# Substitutions in a minibinder against the antitoxin CcdA

The surface covered by this binder was the C-terminal part of antitoxin CcdA from Escherichia coli O157:H7, a largely helical stretch with exposed aromatic and aliphatic side chains and a charged tail. The binder was a helical miniprotein of 92 residues. All structures and changes in binding described here were predicted, not measured.

Target sequence: MKQRITVTVDSDSYQLLKAYDVNISGLVSTTMQNEARRLRAERWKAENQEGMAEVARFIEMNGSFADENRDW

Starting binder: SPFEILTDEQLEKLIEKVGEVVGEEAKKAAKEFKERAKKQGPENMPFVKAFIDILGIAKKDPEKAKKIAKVVEEHPEDAPPGQIAAEAIKQL

A model of the two together, with the target as the first chain:
């Protein structure tokens, strides 16, 4: 489902984008999706810090495949 | 640190090793997990190293390795990578 929004933008920037035939609605939509994805991940981290600590402790206690197998 | 930021090339090298040591299904799961984390933003990339480490813990138990690999398939592509990693630990 799509949501319609109205924004006020910098005129000079807008005219430049139009002059190069940029898909402005696509640019806005993609930017919003990326930021929403970032915020969902940050919210998860904030709400699950205990779980992250448990993952880290488990790996530290059992060893790291990555550290044991890196060649750099 | 278990959440160290590794380059895409470094992660691909480790994922190849997962295939050699743990198995092809684990390798495919690690590749998919990495691609999902990349699409969700760079802040998720430390979880890729963590997921590789979780698969490595299961290297001696093919059934657990398979369960861990299935965790990726059982979550939506936009599920937070940290959530998938936490669920993967529960399979151990």
């Amino acid at each position: 489902m799509k949501q319609r929004i109205t924004v006020t933008v910098d005129s000079d920037s807008y005219q430049l984008l139009k002059a190069y035939d940029v898909n402005i609605s696509g640019l806005v939509s993609t930017t919003m999706q990326n930021e929403a994805r970032r915020l969902r991940a940050e919210r998860w981290k904030a709400e699950n810090q205990e779980g992250m600590a448990e993952v880290a402790r488990f790996i530290e206690m059992n060893g790291s495949f990555a550290d044991e197998n890196r060649d750099w | 640190s278990p959440f160290e930021i590794l380059t895409d090339e470094q992660l691909e090298k480790l994922i190849e090793k997962v295939g050699e040591v743990v198995g092809e299904e684990a390798k495919k799961a690690a590749k998919e997990f990495k691609e999902r984390a990349k699409k969700q933003g760079p802040e998720n990339m430390p979880f890729v190293k963590a997921f590789i480490d979780i698969l490595g813990i299961a290297k001696k138990d093919p059934e657990k390795a398979k369960k861990i690999a299935k965790v990726v398939e059982e979550h939506p592509e936009d599920a937070p990578p940290g959530q998938i990693a936490a669920e993967a630990i529960k399979q151990l």

Residues belong to the binder unless labelled as the target's. Initially, binder helix 1 lay along target F65, N69 and W72, helix 3 ran from target W44 to D67, and helix 5 reached target W44, V55 and F58. Each trial modified the parent sequence, meaning the best design up to that point.

## Trial 1: L to I at position 14, F to Y at position 47

The I14/Y47 variant's predicted binding underperformed the parent sequence. The β-branched I14 traded target N69 for F65, while Y47 kept target M52 but lost W44 and K45. K13 also lost its salt bridge to target D71. Either substitution, though conservative, could have disturbed the fit.

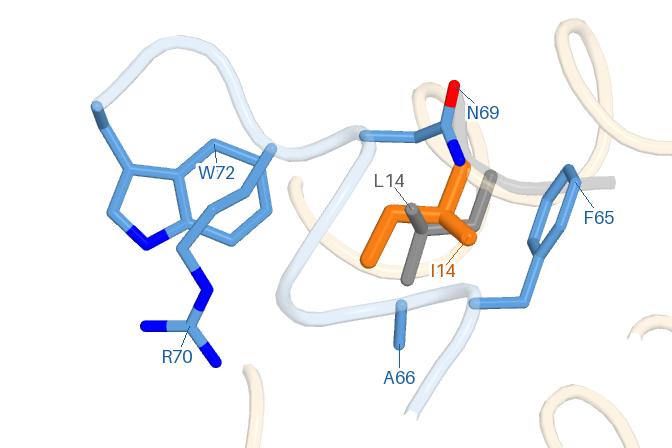
L to I at position 14 near target F65, A66, N69 and W72, with the old side chain gray, the new one orange and target residues blue. The close-ups each come from a single predicted structure, whose polar contacts are dashed; the discussion ignores those that don't recur across predictions.

## Trial 2: K to Y at position 17, Q to E at position 40, G to Y at position 82

This mutant was expected to bind less avidly than the parent sequence. K17 had rested against target F65 and N69, Q40 had met target R37, and G82 had grazed target W44. The variant could not be placed reliably, so crowding by the tyrosines remained only a possibility.

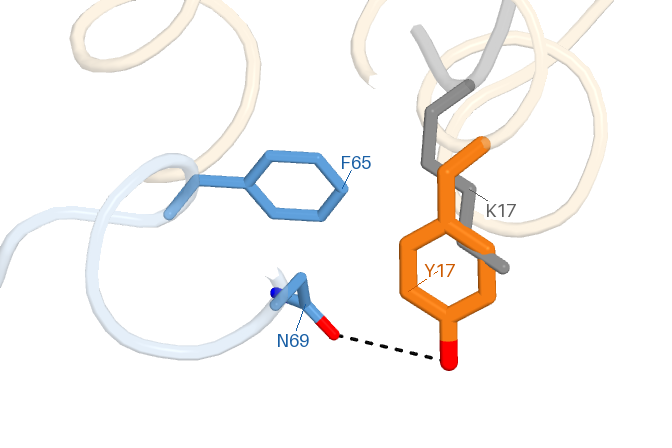
K to Y at position 17, with target F65 and N69.

## Trial 3: V to K at position 21, D to E at position 53, I to L at position 57

These substitutions left predicted binding essentially unchanged and were not kept. E53 preserved the hydrogen bonds to target S64 and the backbone of target F65 and A66, suggesting that a longer carboxylate could serve. L57 retained target F58 and N62. K21 added a hydrogen bond to target N69, while P2 and F3 lost their packing.

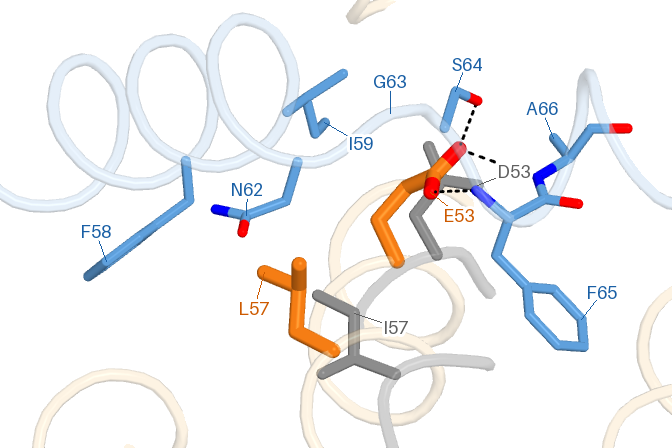
D to E at position 53 and I to L at position 57, with target F58, N62, S64 and F65.

## Trial 4: K to E at position 39, F to R at position 47, Q to F at position 83

This variant's modelled binding paralleled the parent sequence, which stayed in place. E39 lost the backbone hydrogen bond to target R37, R47 kept only target M52, and F83 moved from target W44 to E47 and N48. D78 and A79 picked up target W44, perhaps offsetting those losses.

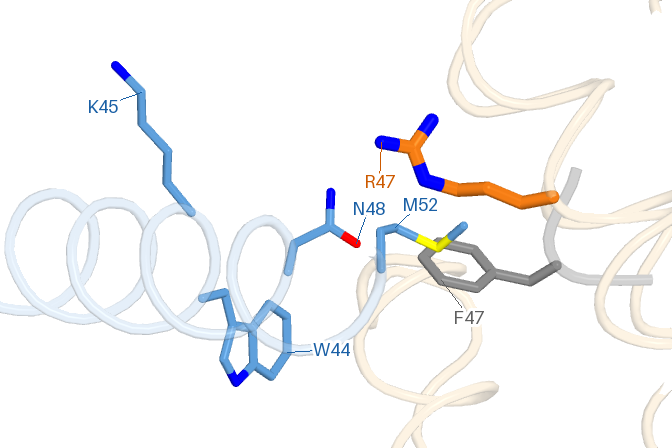
F to R at position 47, with target W44, K45 and M52.

## Trial 5: P to L at position 2, P to Y at position 80

Replacing both prolines weakened predicted binding. L2 still touched target A56 and I59, and Y80 still touched target W44, so their contacts did not explain the result. Elsewhere, F3 lost target V55. Proline restricts the backbone, and looser loops may have contributed.

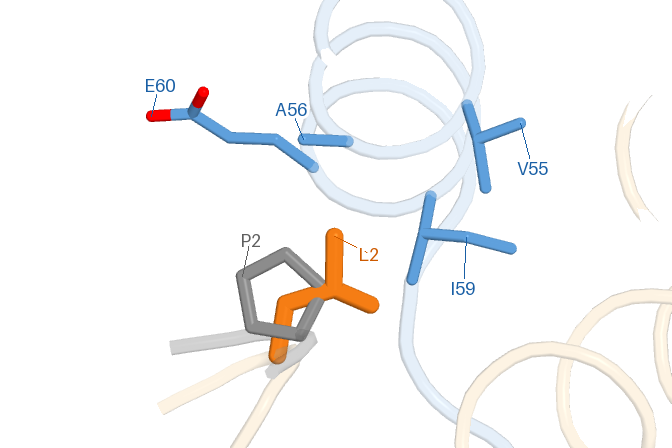
P to L at position 2, with target A56 and I59.

## Trial 6: V to L at position 18, F to L at position 47

The L18/L47 variant's predicted binding outperformed the parent sequence, and both substitutions were carried forward. L18 offered a larger aliphatic group to target F65. L47 kept target M52 but released W44 and K45, while E43 gained packing and N44 a hydrogen bond with target W44. I54 also reached target V55. Removing the ring may have let helix 3 settle differently, though this trial could not separate the two leucines.

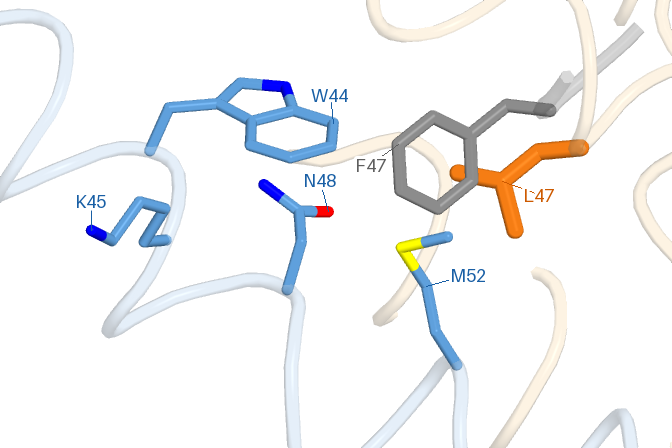
F to L at position 47, with target W44, K45 and M52.

## Trial 7: K to R at position 13, I to L at position 89

The R13/L89 mutant was expected to bind less avidly than the parent sequence. R13 maintained the salt bridge to target D71, and L89 added target E54 to its contacts with V55 and F58. However, E43 and N44 both let go of target W44, and F3 lost target V55, which may have outweighed the gains.

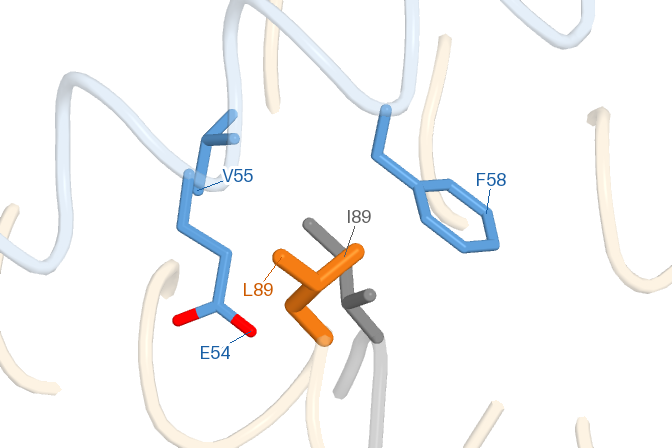
I to L at position 89, with target E54, V55 and F58.

## Trial 8: E to K at position 43, P to Y at position 80

The pair left computed binding about the same and was dropped. K43 lay against target W44 as glutamate had. Where P80 had touched target E47, Y80 spread across target R40, R43, W44 and E47 and hydrogen bonded to the target backbone. The wider footprint brought no net benefit, possibly because K13 lost its salt bridge to target D71.

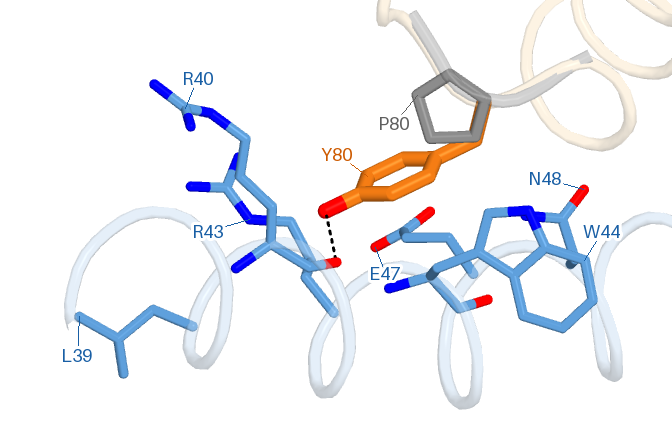
P to Y at position 80, with the old binder laid onto the new pose beside target R40, R43, W44 and E47.

## Trial 9: Q to V at position 10, A to I at position 50

The V10/I50 variant's predicted binding fell far below that of the parent sequence, and no dependable complex emerged. Q10 had lain against target W72, while A50 in helix 3 had only brushed target V55 and I59. That light contact may have marked a space too tight for isoleucine.

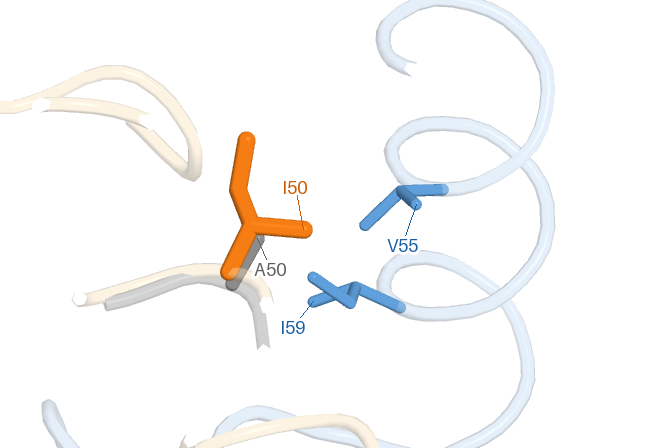
A to I at position 50, with target V55 and I59.

## Trial 10: K to L at position 17, I to W at position 54

The L17/W54 mutant was expected to bind far less avidly than the parent sequence. With no trustworthy placement, any explanation was tentative. Leucine removed the long, charged side chain beside target F65 and N69, and tryptophan may have been too bulky where I54 had met target V55.

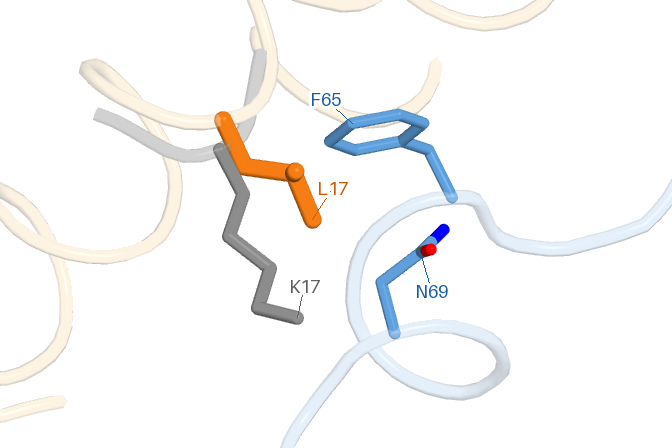
K to L at position 17, with target F65 and N69.

## Trial 11: L to V at position 6, A to N at position 50

These substitutions greatly weakened predicted binding and left the binder's placement uncertain. Valine shortened a loop side chain that had reached target W72. Asparagine put a larger, polar group next to the hydrophobic target V55 and I59, again consistent with limited room at position 50.

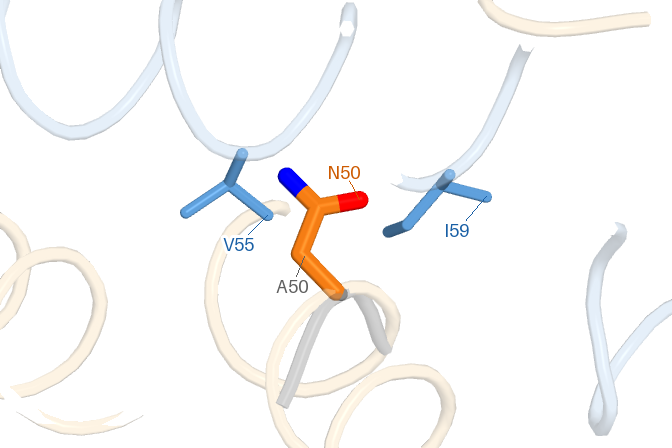
A to N at position 50, with target V55 and I59.

## Trial 12: L to V at position 18, E to K at position 43

The V18/K43 variant's modelled binding paralleled the parent sequence, so L18 and E43 stayed. V18 still met target F65, and K43 still met target W44. Tolerance of this reversion suggested that L47 had mattered more in trial 6, unless K43 masked a loss.

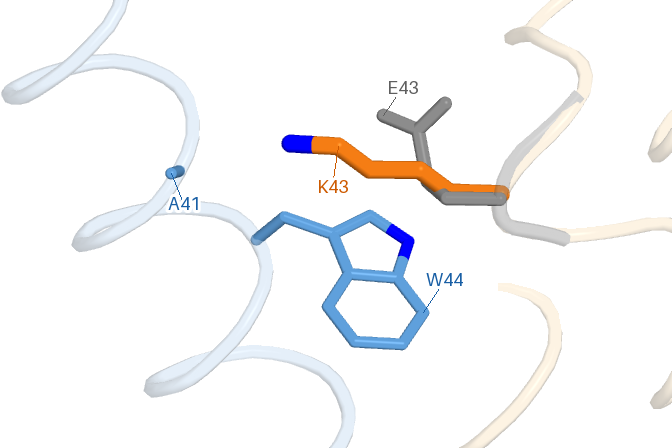
E to K at position 43, with target A41 and W44.

## Trial 13: I to Q at position 57, H to F at position 75

The Q57/F75 mutant was expected to bind more avidly than the parent sequence and replaced it. Q57 preserved the packing against target F58 and N62 and added a hydrogen bond to the latter's backbone. An amide plausibly suited this spot, where a target helix gave way to a loop. I54 also gained target F58. Neither residue at loop position 75 made steady target contact, but an indirect contribution remained possible.

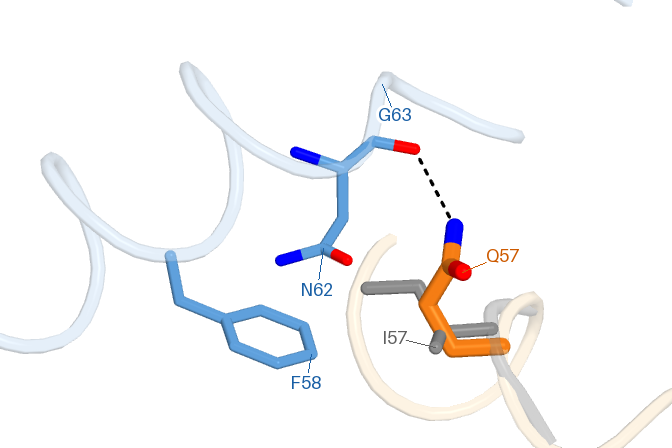
I to Q at position 57, with target F58, N62 and G63.

## Trial 14: V to E at position 21, Q to K at position 40, P to M at position 81

Together these slightly strengthened predicted binding, and all three were kept. E21 stayed against target F65, and position 40 remained off the interface. P81 had only skimmed target N48, whereas M81 formed a backbone hydrogen bond to it, possibly because replacing proline freed an amide NH. In exchange, L47 lost target M52, and Q83 lost a hydrogen bond to the backbone of target E47.

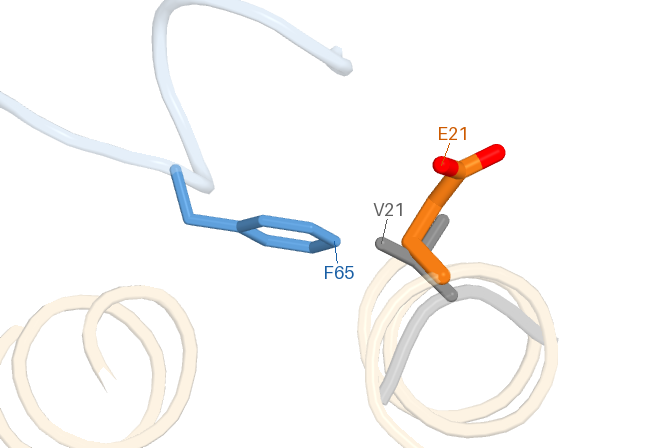
V to E at position 21, with target F65.

## Trial 15: Q to W at position 10, E to T at position 21

The W10/T21 variant's computed binding underperformed the parent sequence. T21 retained target F65, and W10 touched target D71 as well as W72. However, L6 and L14 both lost target W72, and the salt bridge from K13 to target D71 broke. The new indole may have displaced the target's tail.

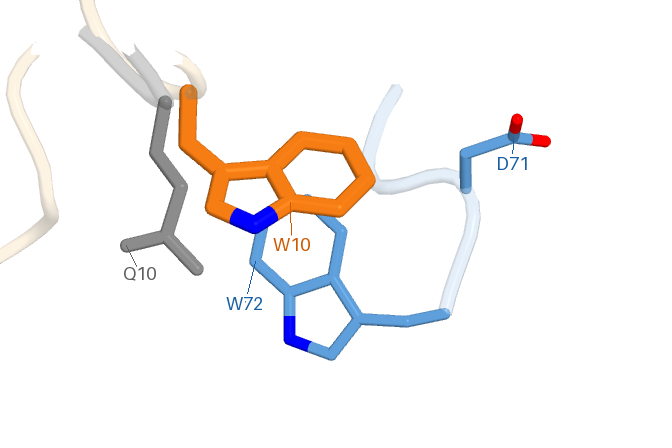
Q to W at position 10, with target D71 and W72.

## Trial 16: K to H at position 17, P to H at position 80

The double histidine mutant was expected to bind far less avidly than the parent sequence. H17 kept target F65 and N69, and H80 gained hydrogen bonds to target W44 and E47. N44 lost its own bond to target W44, and Q57 its packing against target N62, but the contacts did not readily explain so large a drop.

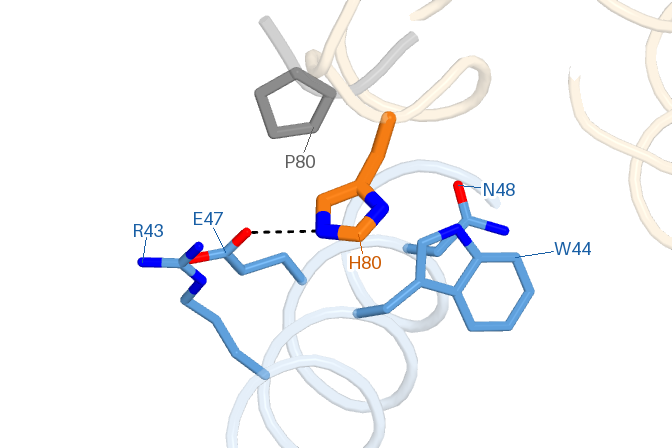
P to H at position 80, with target W44, E47 and N48.

## Trial 17: Q to Y at position 10, K to S at position 17

This pair weakened predicted binding. Y10 kept target W72 and added R70, but the short S17 scarcely reached target F65 and no longer met N69. P2 and F3 also shed contacts. Either lost reach at position 17 or added bulk at position 10 could have been responsible.

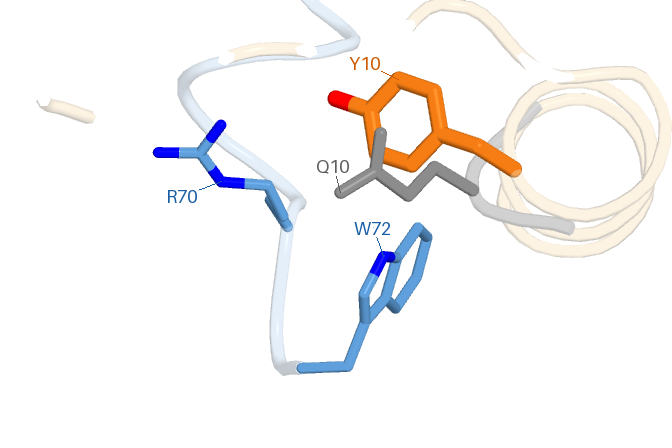
Q to Y at position 10, with target R70 and W72.

## Trial 18: K to R at position 49, D to F at position 53, G to Q at position 82

This variant's predicted binding underperformed the parent sequence by a wide margin, with no reliable bound structure. K49 had formed a salt bridge with target D67, and the G82 backbone had bonded to target N48. Phenylalanine could not reproduce the hydrogen bonds from D53 to target S64, F65 and A66, making it a likely but unproven cause.

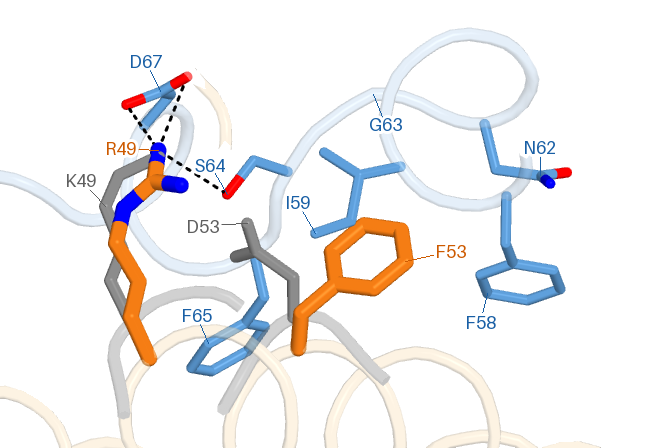
D to F at position 53 and K to R at position 49, with target I59, S64, F65 and D67.

## Trial 19: E to N at position 43, K to E at position 67

The N43/E67 mutant was expected to bind much as the parent sequence did and was not adopted. N43 maintained contact with target W44, which apparently required no particular charge there. Position 67 in helix 4 made no steady target contact before or after.

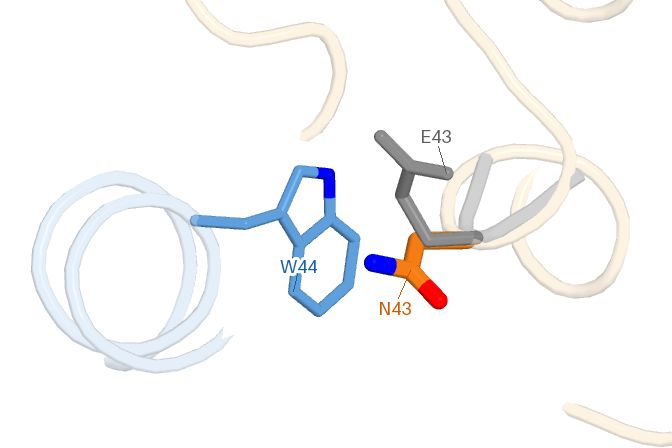
E to N at position 43, with target W44.

## The resulting design

The best design came from trial 14, with predicted binding far better than the start and moderate confidence in its modelled interface. It carried the new residues L18, E21, K40, L47, Q57, F75 and M81.

Final binder: SPFEILTDEQLEKLIEKLGEEVGEEAKKAAKEFKERAKKKGPENMPLVKAFIDILGQAKKDPEKAKKIAKVVEEFPEDAPMGQIAAEAIKQL

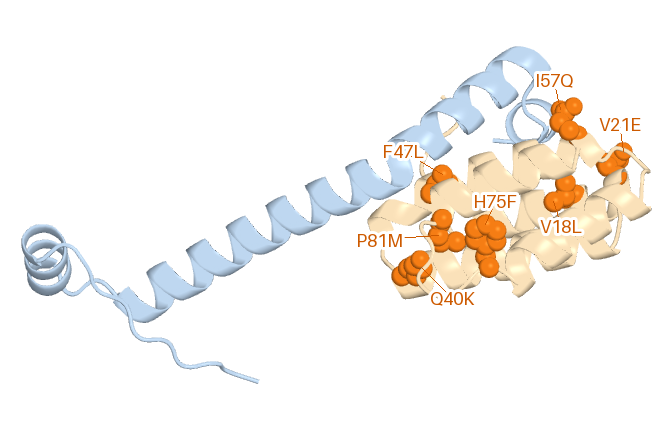
The whole final complex, with the target pale blue, the binder pale orange and side chains that differ from the start as orange spheres.

## What this target wanted from a binder

The predictions favored hydrophobic cover along the target: L6 and L14 on target W72, L18 and I52 on target F65, and I54 and I89 on target V55 and F58. They also favored polar partners around the target's short loop, with a carboxylate at position 53 and glutamine at 57. Salt bridges from K13 and K49 held target D71 and D67. At the other end, N44 hydrogen bonded to target W44, and the backbone at 81 and 82 to target N48. Leucine appeared to suit position 47, while position 43 accepted acidic, basic or neutral polar side chains.

The predictions disfavored every variant that enlarged A50 or G82, replaced K17, put a hydrophobic or aromatic residue at position 10, or removed the carboxylate at 53, although each of these came with other substitutions. Rings at position 80 could add contacts but never accompanied better predicted binding, so extra contacts alone were a poor guide.